Client: The target is a BolA family transcriptional regulator from Pseudomonadota: MNIAQFLKDKFPDAEISADGADCSTRLLIVSSHFEGLPTLARHRLVMSSLKEQFQSGEVHALSLETKTPSEIS

The starting antibody Fv is: VH: EVQLLESGGGLVQPGGSLRLSCAASGFTFSNFHMAWVRQAPGKGLEWVSRIFAFLDVTHYADSVKGRFTISRDNSKNTLYLQMNSLRAEDTAVYYCAGEEFERIGGRLRYGDRGFQHWGQGTLVTVSS VL: DIQMTQSPSSLSASVGDRVTITCRASQSISSYLAWYQQKPGKAPKLLIYKASTLQTGVPSRFSGSGSGTEFSLTISGLQPDDFATYYCQQTSSDPWTFGQGTKVEIK

Modelled complex:
Amino acid sequence: MNIAQFLKDKFPDAEISADGADCSTRLLIVSSHFEGLPTLARHRLVMSSLKEQFQSGEVHALSLETKTPSEIS
Amino acid sequence: EVQLLESGGGLVQPGGSLRLSCAASGFTFSNFHMAWVRQAPGKGLEWVSRIFAFLDVTHYADSVKGRFTISRDNSKNTLYLQMNSLRAEDTAVYYCAGEEFERIGGRLRYGDRGFQHWGQGTLVTVSS
Amino acid sequence: DIQMTQSPSSLSASVGDRVTITCRASQSISSYLAWYQQKPGKAPKLLIYKASTLQTGVPSRFSGSGSGTEFSLTISGLQPDDFATYYCQQTSSDPWTFGQGTKVEIK
């Protein structure tokens, strides 16, 4: 599956960059939804959107970097 | 300091049930994937079940599917294993284990680092 | 399920020796392999993860190598404290299967 495209459908306002494949996928997600959230709360949001994929084993591991738009300017 | 303490082991007859608990302290329990690993007397380690942080996702070894249920209560910092339809081959020391995420620069990696934290184990004996 | 085959099943060595334990996966696990040490009556202790990354607090005489299907744990300069059973574990996919263990005896 294309994790970046799946997440873009869930978070259409996000900028999503993906590197690697399968279990090695590394994601950078930039979204205003992360405003005011500490890192682990941001990662909870992202991982929760992938619940079915974790359940099926399609995704079993994930590397995340999360930013707000202001954090990258 | 991280501590995991299992309880609930004991002697039970085949076909019986038992519930194991693992009390956790010294870390933010809700952020950790948690697992049960067992070891039969004189034998190696066997992965039993894992429950994900942030999610209610659970996975089981084939040998226990349909008989065992892993669960967690984040408000009590406690991991559980409900064991039903017990068999003699379920006799083992049961360990509670915790999986940390890894920090790699600005990234956090979840789900493949192995188990950094272990309890002391609780013995389950299934015998006629 | 991914089967992990560990060898040897046991070995004896002297303090100061260099020992190598091997672990083979039934299919590629990339570098997602952990090594554990377990002493009698104790819980396992993580030594190495991702094949070659040393866990915090583990002595540098322990090292790991390999990728794909072939992996090794090396203890350089064996110490009396290293008497234990060692397990590999694949961490690539659930179930996270273990090898059968290698017992290291120190004379």
């Amino acid at each position: 599956m294309n994790i970046a495209q799946f997440l873009k459908d869930k978070f259409p306002d996000a900028e999503i960059s993906a590197d690697g494949a399968d279990c090695s996928t590394r994601l950078l997600i930039v979204s205003s939804h992360f405003e005011g959230l500490p890192t682990l709360a941001r990662h909870r949001l992202v991982m929760s959107s992938l619940k079915e994929q974790f359940q099926s084993g399609e995704v079993h591991a994930l590397s995340l970097e999360t930013k707000t738009p202001s954090e990258i300017s | 300091e991280v501590q995991l303490l299992e309880s609930g082991g004991g002697l039970v007859q085949p076909g019986g049930s038992l519930r194991l608990s693992c009390a956790a302290s010294g870390f933010t329990f809700s952020n950790f994937h948690m697992a049960w690993v067992r070891q039969a007397p004189g034998k190696g380690l066997e992965w039993v079940s894992r429950i994900f942080a942030f999610l209610d996702v659970t996975h089981y070894a084939d040998s226990v599917k349909g008989r065992f249920t892993i669960s967690r209560d984040n408000s009590k910092n406690t991991l559980y294993l409900q064991m039903n339809s017990l068999r003699a081959e379920d006799t083992a020391v049961y360990y509670c284990a915790g999986e940390e995420f890894e920090r790699i620069g600005g990234r956090l990696r979840y789900g493949d680092r192995g188990f950094q934290h272990w309890g002391q184990g609780t013995l389950v004996t299934v015998s006629s | 399920d991914i089967q992990m085959t560990q060898s040897p099943s046991s070995l004896s060595a002297s303090v100061g020796d260099r020992v190598t334990i091997t672990c083979r996966a039934s299919q590629s696990i990339s570098s997602y392999l952990a090594w554990y040490q377990q002493k009698p009556g104790k819980a396992p202790k993580l030594l190495i993860y991702k094949a070659s990354t040393l866990q915090t607090g583990v002595p540098s005489r322990f090292s790991g190598s390999g990728s794909g299907t072939e992996f090794s744990l090396t203890i350089s300069g064996l110490q009396p404290d290293d008497f234990a059973t060692y397990y590999c574990q694949q961490t690539s996919s659930d179930p996270w299967t273990f090898g059968q263990g290698t017992k290291v005896e120190i004379k």

Where do they meet?

Consultant: Along a helical face from Thr39 to Gln55, and the strands and loops at residues 23–26 and 60–65. Antibody residues carry H: or L:, numbered sequentially along each chain; target residues have no prefix. All structures and binding changes here are predictions, not measurements.

Client: The starting design is our first reference. Does glycine in place of H:Val57, with tyrosine in place of H:Gly111, favour or disfavour binding?

Consultant: It strongly disfavours predicted binding, leaving no reliable pose. Glycine removes a side chain nestled against Lys51, Phe54 and Gln55, while tyrosine may crowd His60 and Ala61. Either could be responsible.

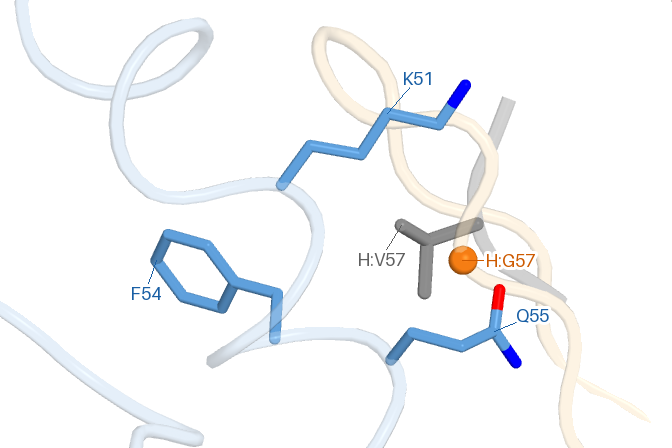
Glycine (orange) in place of H:Val57 (gray), overlaid on the reference pose near target Lys51, Phe54 and Gln55 (blue). Each close-up shows one of several predicted models, with close polar atoms joined by dashes; the discussion ignores those that don't recur across predictions.

Client: Is the mutant with glutamate in place of H:Val57 a poorer binder?

Consultant: Yes, far poorer in prediction, with no dependable pose. Despite nearby Lys51, a charge probably suits the greasy spot beside Phe54 badly.

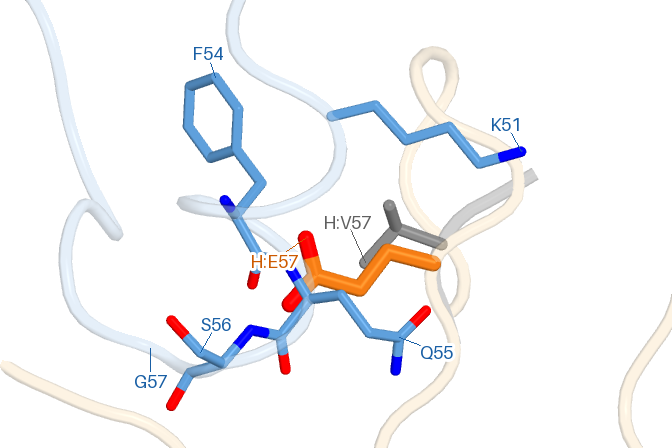
Glutamate in place of H:Val57, overlaid on the reference pose near Lys51, Phe54 and Gln55.

Client: Would valine in place of H:Leu55 be preferred?

Consultant: Yes, it is predicted to bind better and becomes the reference. This CDR-H2 residue keeps Ser48 and Lys51 but loses Phe54, and H:Arg109 loses its hydrogen bond to Cys23's backbone. The contacts don't explain the gain.

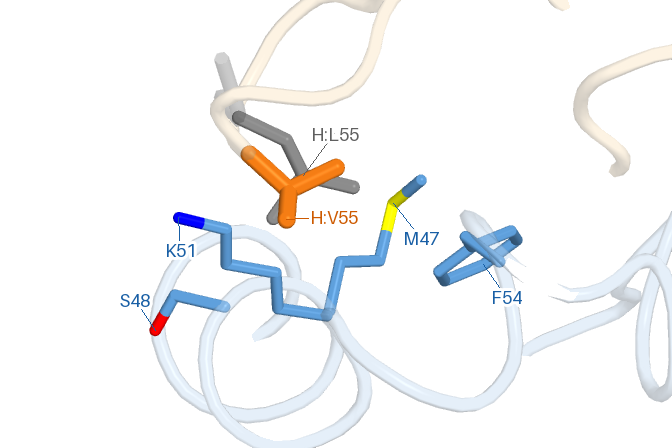
Valine in place of H:Leu55, with Ser48, Lys51 and Phe54.

Client: Glycine in place of H:Phe54: tighter, looser or the same?

Consultant: Looser, by prediction. The ring lies against Arg44 and Met47, whereas glycine only grazes Arg44 and Ser48. H:Asp56 also loses its salt bridge to Lys51, and a new H:Asn31 contact with Leu40 apparently cannot compensate.

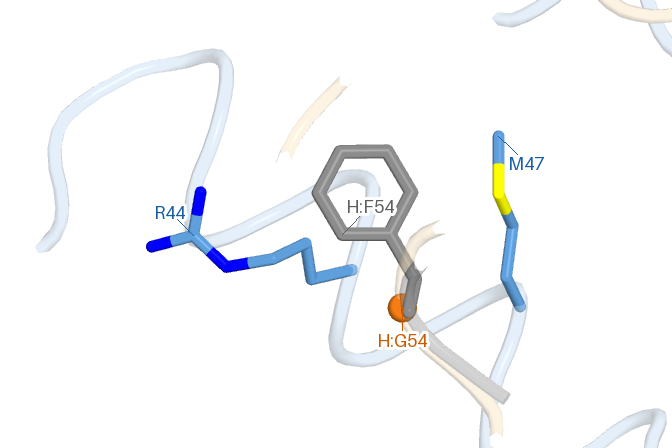
Glycine in place of H:Phe54, with Arg44 and Met47.

Client: Does threonine in place of L:Ser92 bind less well?

Consultant: No, about as well in the model, so serine stays. Both hydrogen-bond to His60 through their backbone, which an extra methyl need not disturb.

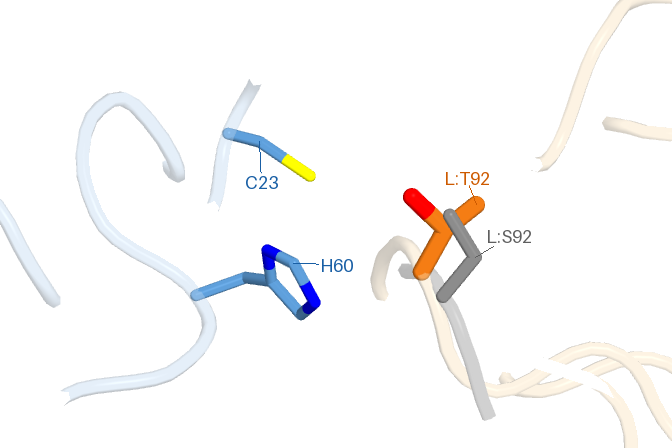
Threonine in place of L:Ser92, with Cys23 and His60.

Client: How does lysine in place of H:Tyr110 affect binding?

Consultant: It heavily disfavours predicted binding, and no credible pose emerges. This CDR-H3 tyrosine hydrogen-bonds to His43, rests on Met47 and pairs backbones with Leu62. A flexible, charged chain seems a poor substitute for its ring.

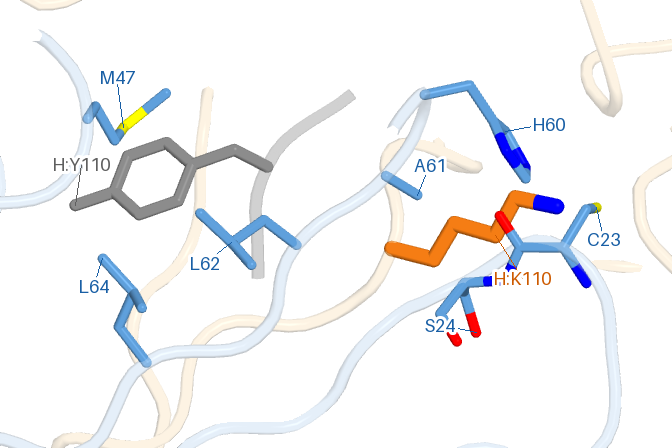
Lysine in place of H:Tyr110, overlaid on the reference pose near Met47 and Leu62.

Client: Is tryptophan in place of H:Phe54, with glycine in place of H:Arg109, a poorer binder?

Consultant: Yes, much poorer as modelled, with its placement uncertain. Tryptophan may be too large beside Arg44 and Met47, while glycine cannot reproduce arginine's Ser24 hydrogen bond and Ser63 packing. Their effects aren't separable.

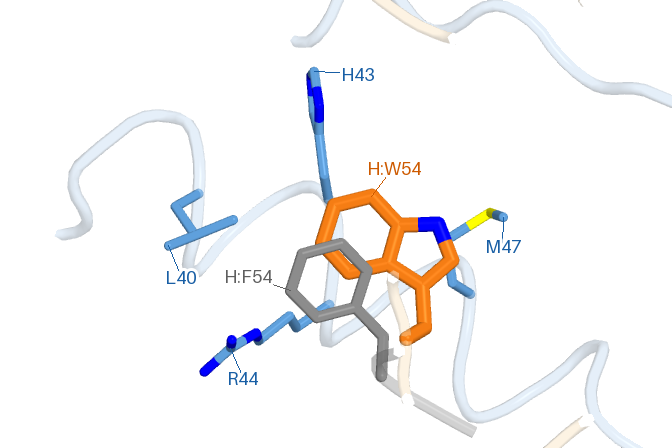
Tryptophan in place of H:Phe54, with Arg44 and Met47.

Client: Would phenylalanine in place of H:Tyr110, plus serine in place of H:Gly111, be preferred?

Consultant: No, the reference is predicted to bind far better; the mutant has no trustworthy pose. Phenylalanine lacks the hydroxyl for His43, and serine adds bulk near His60 and Ala61. Either might matter.

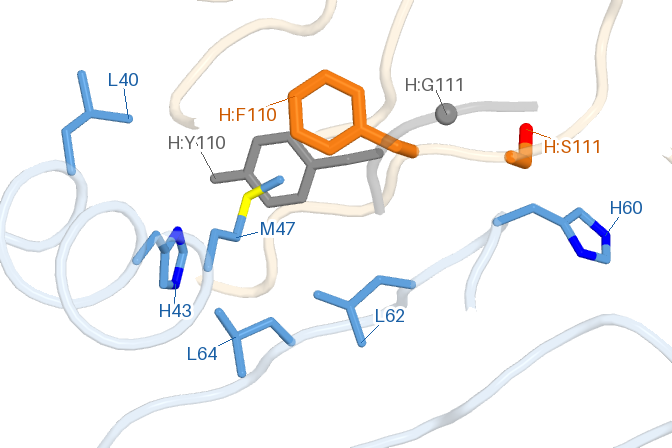
Phenylalanine in place of H:Tyr110 and serine in place of H:Gly111, with His43, Met47 and His60.

Client: Your verdict on tryptophan in place of H:Asp56, with asparagine in place of L:Ser92?

Consultant: Much looser, computationally, with no convincing pose. Tryptophan cannot form aspartate's salt bridge to Lys51, while the light-chain swap alters a residue bonded to His60 through its backbone.

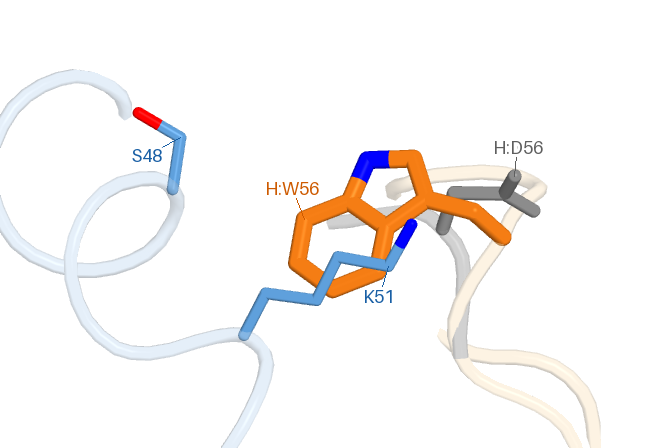
Tryptophan in place of H:Asp56, overlaid on the reference pose near Ser48 and Lys51.

Client: Does asparagine in place of L:Ser92 alone bind less well?

Consultant: No, predicted binding is about equal, and the reference stands. The His60 backbone bond survives, which points to H:Trp56 as the previous mutant's problem.

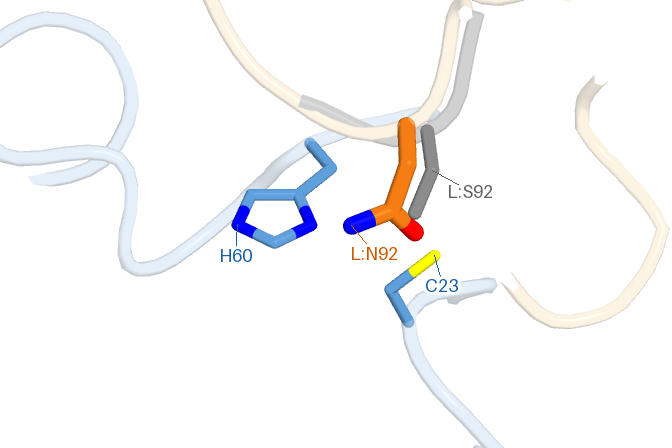
Asparagine in place of L:Ser92, with Cys23 and His60.

Client: Does alanine in place of H:Arg107 favour or disfavour binding?

Consultant: It favours predicted binding, giving a new reference. Arginine touches Leu64 and Glu65 but sits close to Arg26, so removing it probably relieves charge repulsion. Alanine keeps the Glu65 contact, and H:Asn31 gains one with Leu40.

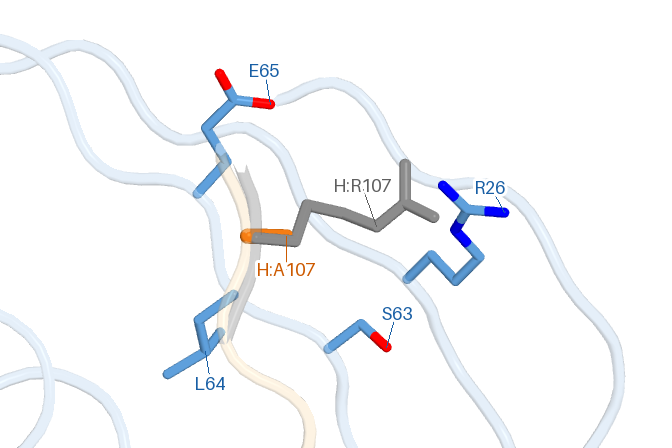
Alanine in place of H:Arg107, with Arg26, Leu64 and Glu65.

Client: Is leucine in place of H:Phe54, with serine in place of L:Tyr32, a poorer binder?

Consultant: No, it is a better predicted binder, and both swaps carry forward. Leucine adds His43 to Arg44 and Met47, perhaps fitting the helix more snugly. Serine gives up tyrosine's faint contacts with Ser24 and His60. Elsewhere, H:Ile104 gains a backbone hydrogen bond to Arg26 and H:Ala107 leaves Glu65. Neither swap can take sole credit.

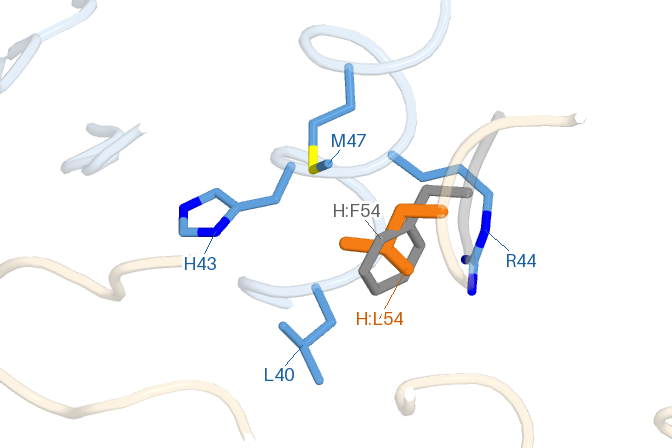
Leucine in place of H:Phe54, with His43, Arg44 and Met47.

Client: Would tryptophan in place of H:Ile104, plus glutamine in place of H:Tyr110, be preferred?

Consultant: No, the reference is expected to bind better. Tryptophan trades the backbone bond to Arg26 for packing against it. Glutamine retains Met47 and Leu62 but loses His43. Either loss could contribute.

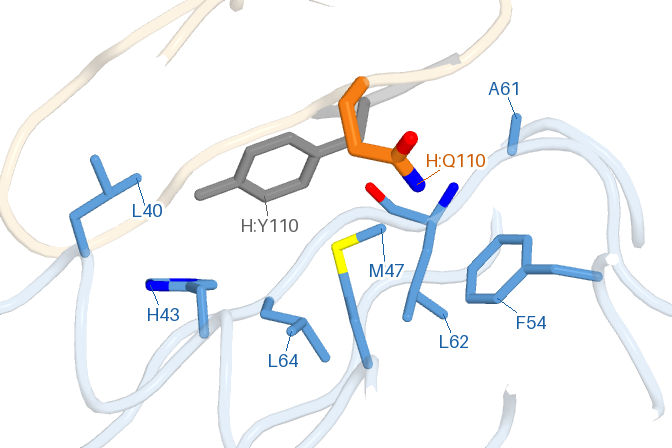
Glutamine in place of H:Tyr110, with His43, Met47 and Leu62.

Client: Glutamine in place of H:Arg109: tighter, looser or the same?

Consultant: About the same in prediction, so arginine stays. Glutamine still lies against Ser63 but drops the hydrogen bonds to it and Cys23's backbone. Neighbouring contacts shift too, but those bonds appear dispensable.

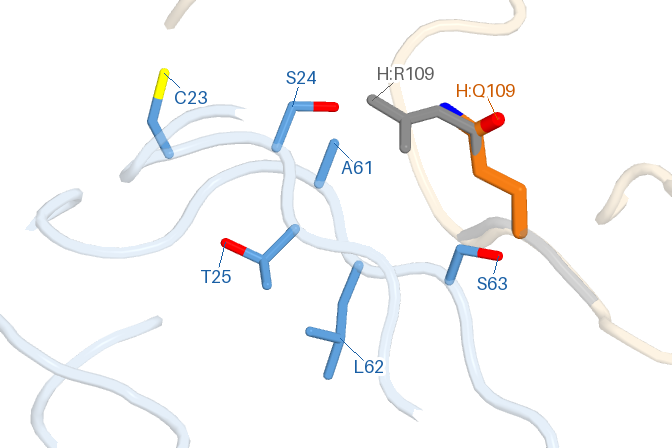
Glutamine in place of H:Arg109, with Cys23 and Ser63.

Client: Does histidine in place of H:Phe101, with alanine in place of H:Gly111, bind less well?

Consultant: Yes, less well as computed. Histidine still meets Leu40 but is more polar; alanine presses on Ala61, which glycine only brushes. H:Ala107 gains Glu65 and H:Tyr110 gains Leu64, but H:Ile104 loses its Arg26 bond. Either swap could be the cause.

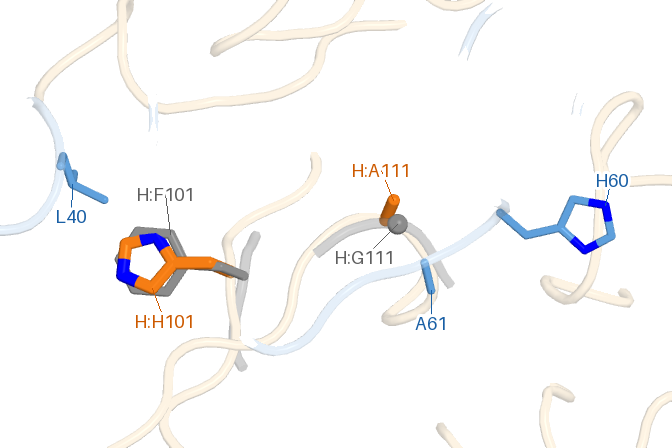
Histidine in place of H:Phe101 and alanine in place of H:Gly111, with Leu40, His60 and Ala61.

Client: What about serine in place of H:Asn31, with lysine in place of L:Ser92?

Consultant: The pair favours predicted binding and is kept. H:Ser31 preserves the Leu40 contact, while L:Lys92 lies against Cys23 and His60, where serine by now only skims His60. H:Asp112 loses Ala61. Lysine's reach may help, but neither swap appears alone.

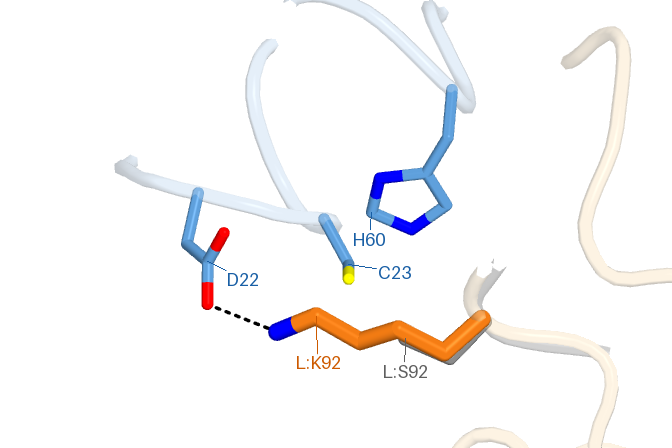
Lysine in place of L:Ser92, with Asp22, Cys23 and His60.

Client: Which design is best overall?

Consultant: That last mutant, predicted to bind far better than the start, with a confidently modelled interface: VH: EVQLLESGGGLVQPGGSLRLSCAASGFTFSSFHMAWVRQAPGKGLEWVSRIFALVDVTHYADSVKGRFTISRDNSKNTLYLQMNSLRAEDTAVYYCAGEEFERIGGALRYGDRGFQHWGQGTLVTVSS VL: DIQMTQSPSSLSASVGDRVTITCRASQSISSSLAWYQQKPGKAPKLLIYKASTLQTGVPSRFSGSGSGTEFSLTISGLQPDDFATYYCQQTKSDPWTFGQGTKVEIK

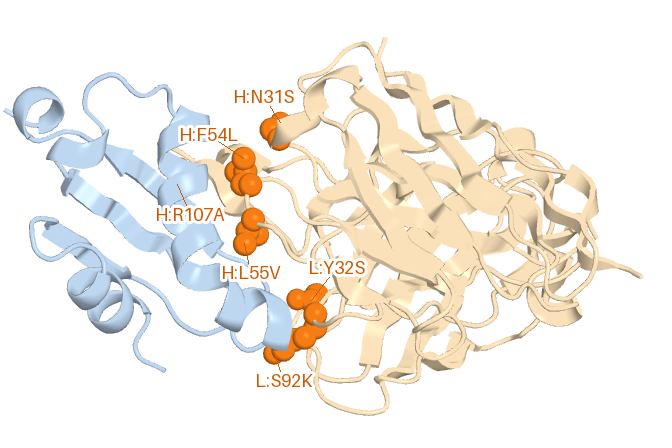
The final complex, target pale blue and binder pale orange, with changed side chains as orange spheres.

Client: So what does this target want?

Consultant: On the helical face, the predictions favour compact hydrophobic side chains: leucine at H:54 against His43, Arg44 and Met47, and valine at H:55 and H:57 around Lys51, with H:Asp56 supplying the opposite charge. At the strand, they favour H:Leu108 and H:Tyr110 pairing backbones with Leu64 and Leu62, the tyrosine also engaging His43 and Met47. H:107 does better small and uncharged beside Arg26. H:109 accepts glutamine, and L:92 tolerates several polar residues, with lysine in the best design.

They argue against glycine at H:54, tryptophan at H:56, glutamate at H:57 and replacing H:Tyr110. Every mutant enlarging H:Gly111 also fares worse, though always alongside another swap.